Designing a minibinder against regulatory protein zeste

The target is regulatory protein zeste from Romanomermis culicivorax, and the sequence used here may be a single domain of it. Its binding site is mostly helical, with hydrophobic side chains lying beside several glutamates.

Target sequence: MSNFTTVEIYFLLECVEQKASSIENKRTDSVYAGAKKKTWKDIAEMFSSNPNCRARTEKQLEEKWKNL

Starting binder, 94 residues: MSIADLMKAIAKEFKEADPDRFGVLSAKFRVASQLLKAGEEPPDEQELAAFKELDDEVERRLDELDDDEDDEDLRELRGAVRDFRRAVEAVLQQ

This is the structural model for those sequences.
């Protein structure tokens, strides 16, 4: 696993916060599971767009988040 | 950004958050722990006092859960809070 810089760790936190704020209903069914996968895809795109971050796959980002 | 900034955000959000955002609060504590281990300035006495109040409140809420209640996000928050406390104690005991 590539080391995340402190800038990248902070940006990951901001991305997740933004996505968490966008989710207004508290669904716990299979639709919610699908929404989670799309969320990590969106965060990977945000990383790819940020010049201060290396491009990371959604799997790498989700794994980093779980291992924080 | 600094650990003090994170601590301030956490304290405000904990007072305002509904329970389903405790996962984000946990992550903020884990980021603070990583910054502290990286040599960032540790919290001052006032920030530690505010942290202790939050630590006590998390424990109190867990103690108040009914026998069959489950709050995974709150338990995760306790873990992150405890890890941060240990990291701070290690730095201040140098």
């Amino acid at each position: 696993m590539s080391n995340f810089t402190t800038v990248e760790i902070y940006f990951l936190l901001e991305c997740v916060e933004q996505k968490a704020s966008s989710i207004e209903n508290k669904r716990t069914d299979s639709v919610y599971a699908g929404a989670k996968k799309k969320t990590w895809k969106d965060i990977a795109e945000m990383f790819s767009s940020n010049p201060n971050c290396r491009a990371r796959t959604e799997k790498q980002l989700e794994e980093k988040w779980k291992n924080l | 950004m600094s650990i003090a900034d994170l601590m301030k955000a956490i304290a405000k959000e904990f007072k305002e958050a509904d329970p389903d955002r405790f996962g984000v609060l946990s992550a903020k504590f884990r980021v603070a722990s990583q910054l502290l281990k990286a040599g960032e300035e540790p919290p001052d006495e006032q920030e530690l006092a505010a942290f202790k109040e939050l630590d006590d409140e998390v424990e109190r809420r867990l103690d108040e859960l009914d026998d069959d209640e489950d709050d995974e996000d709150l338990r995760e928050l306790r873990g992150a809070v405890r890890d941060f406390r240990r990291a701070v104690e290690a730095v201040l005991q140098q």

The site includes target I9, Y10, L13, V16, W65 and L68, along with the acidic E14, E17 and E24. The starting binder meets it mainly through helix 2. Each mutant is compared with the template, meaning the best design so far. None of these binders has been made or assayed, so all structures and binding effects are computed predictions.

Does R30I, in binder helix 2, leave binding intact?

Result: No, it is predicted to impair binding. Binder R30 rests against target L68, whereas the isoleucine mutant cannot be placed reliably on the target. A short, branched side chain may lack the reach or charge needed here. The template keeps R30.

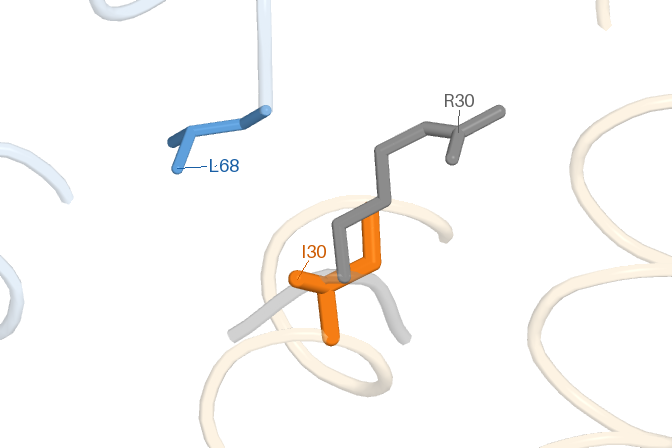
R30I beside target L68, with the old side chain gray, the new one orange and target residues blue. The close-ups each come from a single predicted structure, whose polar contacts are dashed; a bond that most other predictions lack is treated as absent in the text.

Could E13Q, in binder helix 1, boost affinity for the target?

Result: No, predicted binding stays about level. Binder E13 lies near target E17, and both are negative. Glutamine should remove that repulsion, but the mutant's position on the target is uncertain, so contacts cannot explain the lack of gain. The template is unchanged.

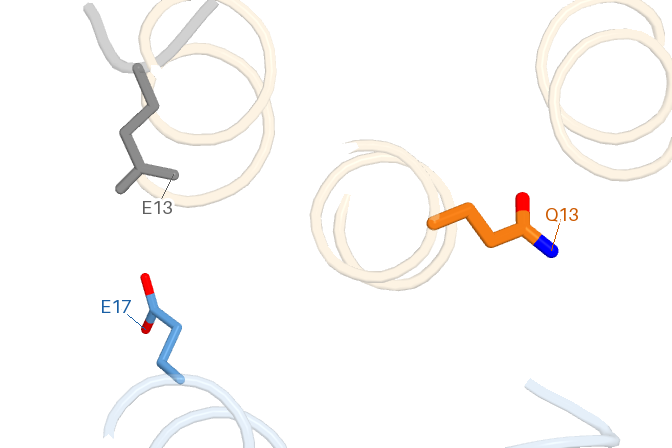
E13Q near target E17, with the mutant laid onto the earlier design's pose.

For L35D, in binder helix 2, which way does binding move?

Result: Neither way, according to the prediction. Binder L35 touches target T6. Aspartate instead lies against target Y10 and hydrogen bonds to it, while binder V31 also reaches Y10. The exchange appears roughly even and is not kept.

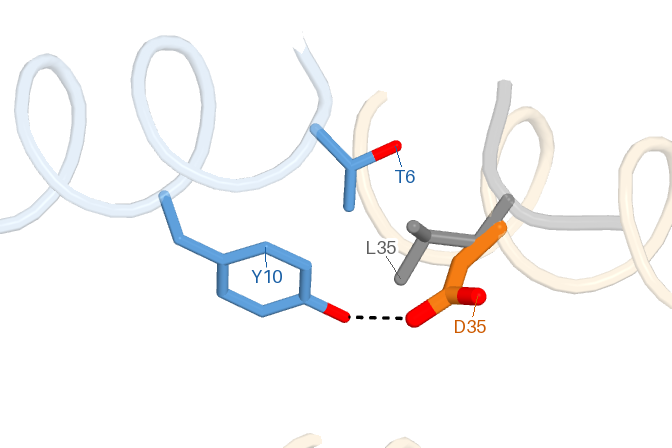
L35D with target T6 and Y10.

Would K28N, in helix 2, compromise the binder's hold?

Result: Yes, a weaker hold is predicted. Binder K28 lays its hydrocarbon stem against target L13 and forms a salt bridge with E17. Asparagine, short and neutral, probably does neither job well, although the mutant yields no dependable structure of the complex. K28 stays.

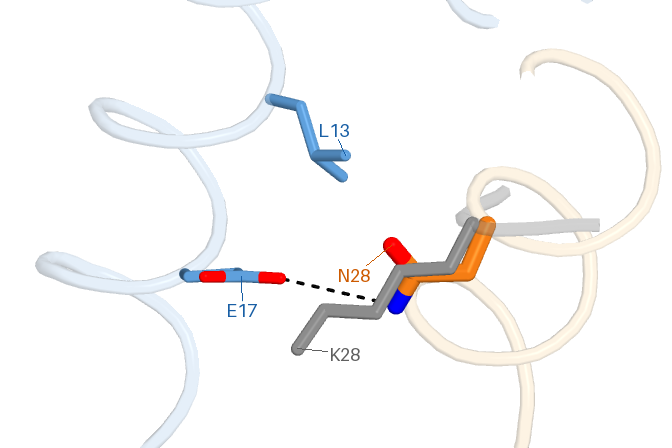
K28N with target L13 and E17.

If we make Q34R in binder helix 2, do we lose affinity?

Result: Yes, predicted affinity falls. Binder Q34 only grazes target I9, K64 and L68, and the mutant has no clear placement. Arginine might crowd this spot or repel K64, but that is conjecture. Q34 stays.

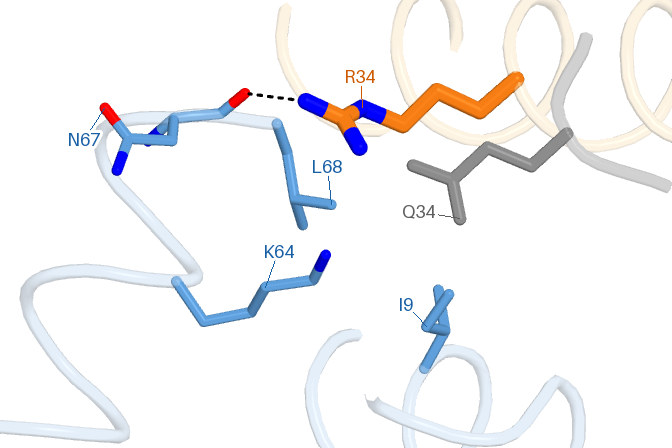
Q34R with target I9, K64, N67 and L68.

Does R30K leave binding intact?

Result: Yes, computed binding is essentially untouched. Lysine leans on target L68 as binder R30 does. Set beside R30I, this suggests that the position suits a long, flexible, positive side chain. The template retains arginine.

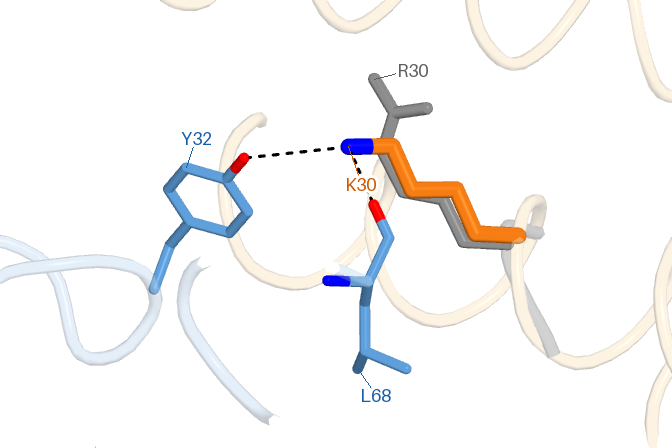
R30K with target Y32 and L68.

Could E13S strengthen the binder's grip?

Result: Yes, it is predicted to boost binding. Serine replaces the like-charge pairing between binder E13 and target E17 with a hydrogen bond. Binder M1 also gains contact with target T6, and binder D20 with target A20 and S21, while binder L35 leaves T6. Since glutamine brought no gain, the small hydroxyl side chain probably offers more than charge removal. E13S enters the template.

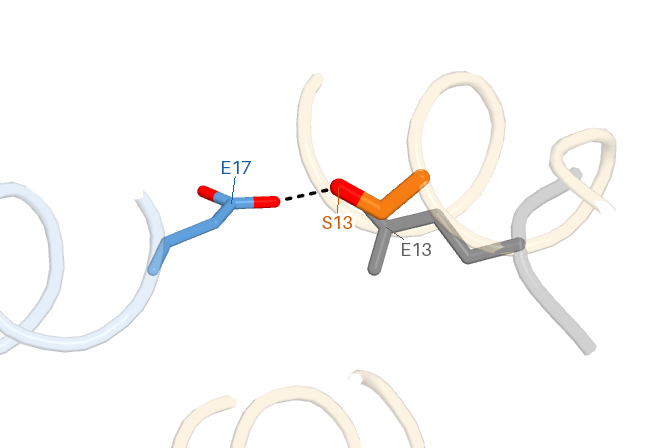
E13S beside target E17.

For the L35E mutant, what is the direction of any change in binding?

Result: Sharply upward, with a large predicted improvement. In this template binder L35 has no steady target contact, and glutamate only brushes target T6 and Y10. Binder V31 gains packing against target Y10 and L13, while binder M1, D20 and R21 lose contacts with target T6, A20 and E17, respectively.

These changes do not readily explain so large a gain. Glutamate may help helix 2 settle differently. Aspartate made no difference on the earlier template, so length may matter as well as charge. L35E is carried forward with E13S.

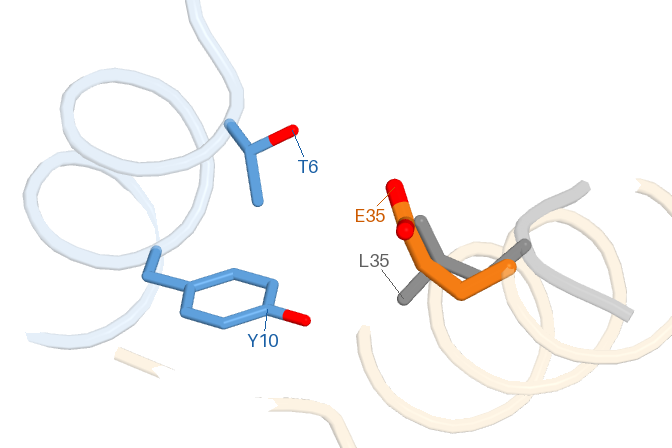
L35E with target T6 and Y10.

Would G23R, in helix 2, loosen the binder's hold?

Result: Unlikely; the modelled hold tightens. Binder G23, lacking a side chain, scarcely reaches target E24 and W65. Arginine lies against both and forms a salt bridge with E24, a plausible source of the gain. Binder D20 regains target A20, and binder R21 contacts target E17 and hydrogen bonds to its backbone, though binder V31 loses target L13. G23R joins the template.

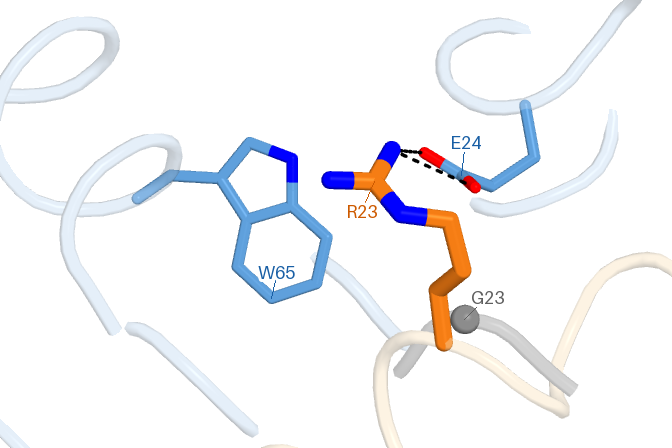
G23R with target E24 and W65.

If we make R23E, do we lose affinity?

Result: Yes, computed affinity drops. Glutamate still meets target W65, but it gives up the salt bridge and packing with target E24, which supports a role for positive charge here. Binder D20 and R21 also lose contacts, and new packing by binder R30 and V31 apparently does not compensate. R23 stays.

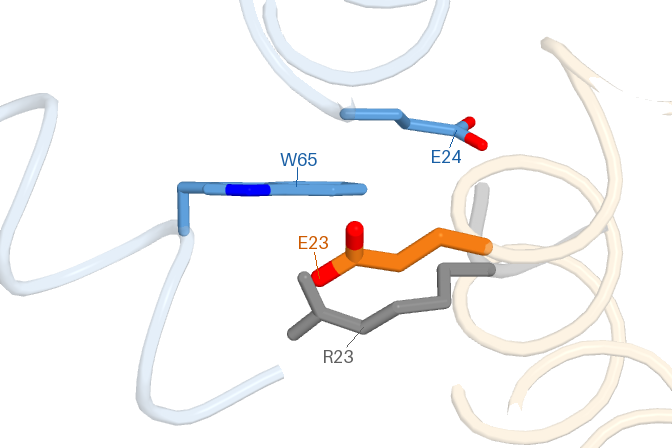
R23E with target E24 and W65.

Does D20Q, in binder helix 2, preserve binding?

Result: Yes, predicted binding is much the same. Binder D20 sits against target A20 and S21, while glutamine only skims these and target E24 and N25. Binder R21 also loses its hydrogen bond to the target E17 backbone. Those contacts seem dispensable, and the template keeps D20.

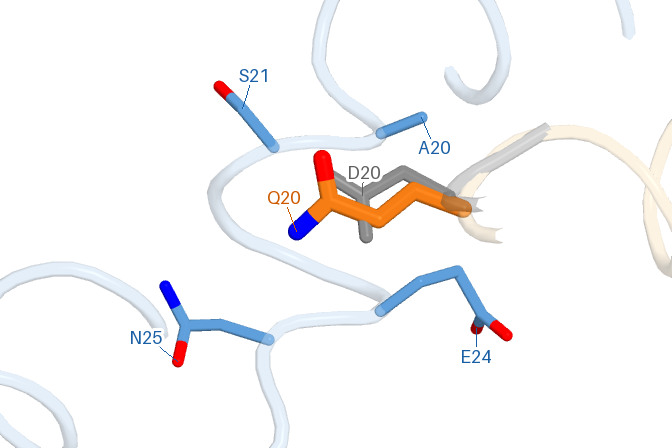
D20Q with target A20, S21, E24 and N25.

Could E35A boost affinity?

Result: No, it is expected to reduce binding. Binder E35 lightly touches target T6 and Y10, and alanine keeps only the faint Y10 contact. Binder R21 trades its packing on target E17 and A20, and its backbone hydrogen bond, for a salt bridge with E17, while binder V31 regains target L13. The benefit of L35E thus seems to involve glutamate itself, beyond the removal of leucine. E35 stays.

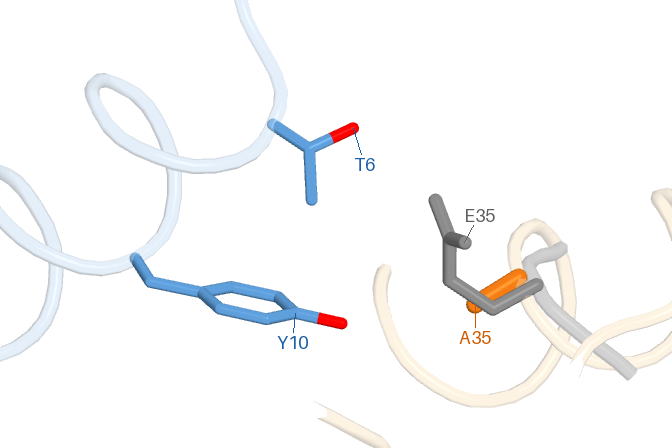
E35A with target T6 and Y10.

For V24T, in binder helix 2, which way does binding go?

Result: Steeply downward, with a large predicted loss. Binder V24 nestles among target L13, V16, E17 and W65. Threonine has a similar shape but swaps a methyl for a hydroxyl. It hydrogen bonds to E17 and loses L13, and other contacts shift, with binder V31 leaving target I9. The new bond probably cannot repay the cost of burying a polar group in these largely hydrophobic surroundings. V24 stays.

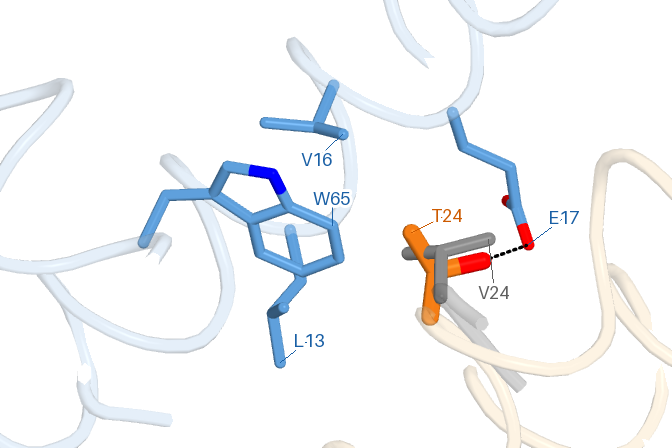
V24T among target L13, V16, E17 and W65.

Would L6F, in helix 1, compromise the binder's hold?

Result: Unlikely; the hold is predicted to tighten. Both leucine and phenylalanine contact target Y10, but the aromatic ring may offer the tyrosine a broader surface. Binder V31 also recovers target L13, while binder R23 loses target W65. L6F enters the template.

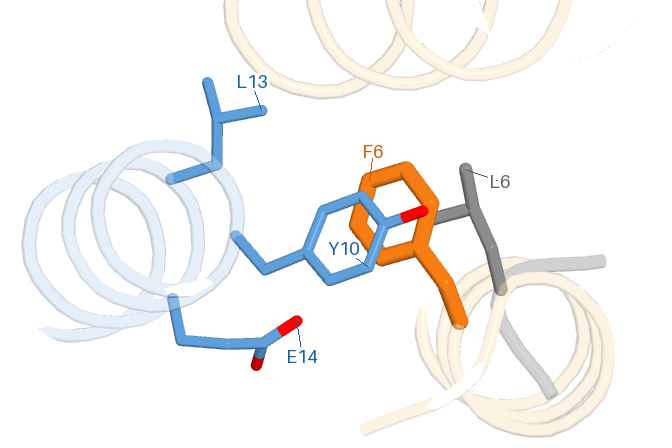
L6F with target Y10, L13 and E14.

If we make A9S in binder helix 1, do we lose affinity?

Result: No, predicted affinity is kept. Binder A9 makes only glancing contact with target E14, and serine adds a hydrogen bond to it. That bond may simply replace bonds to water, leaving little net gain. The template keeps A9.

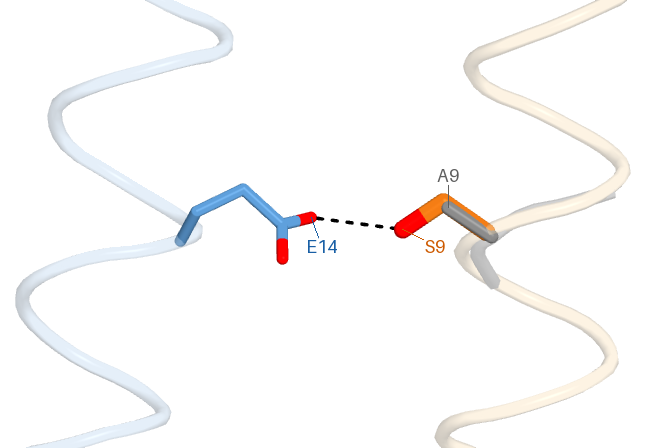
A9S beside target E14.

Does M1F, in the binder's N-terminal loop, leave binding intact?

Result: No, modelled binding is impaired. Binder M1 packs against target Y10, which the new ring hardly reaches. Binder F6 also loses Y10 and binder V31 loses target L13, although binder R23 regains target W65. Flexible methionine may share the tyrosine with F6 more easily than another rigid ring can. M1 stays.

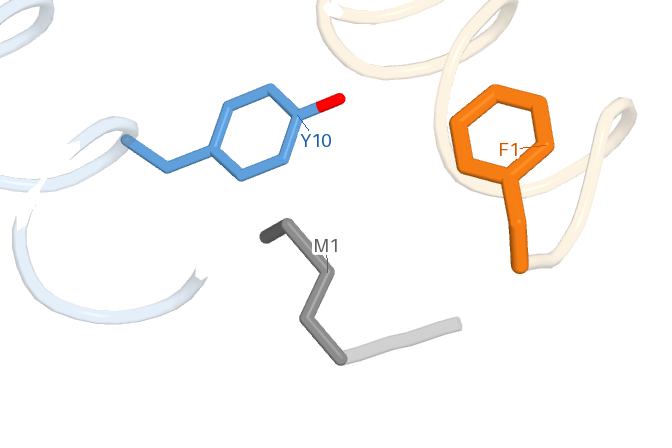
M1F near target Y10, with the old binder laid onto the new pose.

The best design overall is L6F/E13S/G23R/L35E. It is predicted to bind far better than the starting binder, and its interface is modelled with confidence.

Final sequence: MSIADFMKAIAKSFKEADPDRFRVLSAKFRVASQELKAGEEPPDEQELAAFKELDDEVERRLDELDDDEDDEDLRELRGAVRDFRRAVEAVLQQ

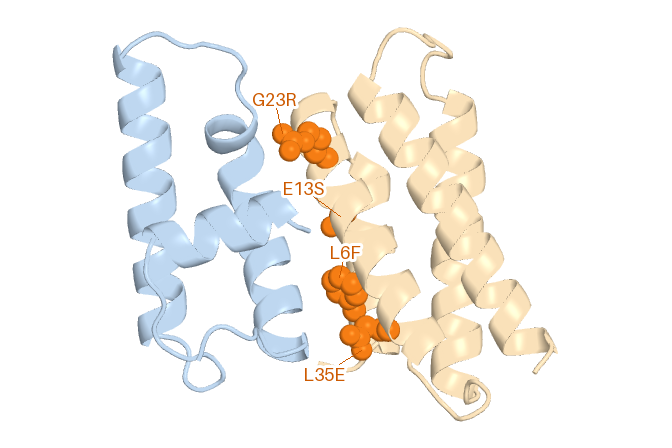
The whole final complex, with the target pale blue, the binder pale orange and the side chains that differ from the start as orange spheres.

Against this target, the predictions favor a hydrophobic center on binder helix 2. Binder V24 fits among target L13, V16, E17 and W65, binder A27 meets target W65 and L68, and binder V31 covers target I9, Y10 and L13. Target Y10 is further served by a flexible methionine at binder position 1 and an aromatic ring at 6.

Around that center, they favor long positive side chains: binder R23 pairs with target E24, binder K28 pairs with target E14 and E17, and arginine or lysine at binder position 30 reaches target L68. Binder position 13 does best with serine, which hydrogen bonds to target E17. Position 35 does best with glutamate, which hydrogen bonds to target T6 in the final model. That model also shows a salt bridge from binder D73 to target K26, which no mutant probes.

Above all, the predictions argue against a polar group at binder position 24. They also disfavor glutamate at 23, asparagine at 28, isoleucine at 30, arginine at 34, alanine at 35 and phenylalanine at 1 alongside F6. As A9S and L35D show, an added hydrogen bond does not by itself improve predicted binding.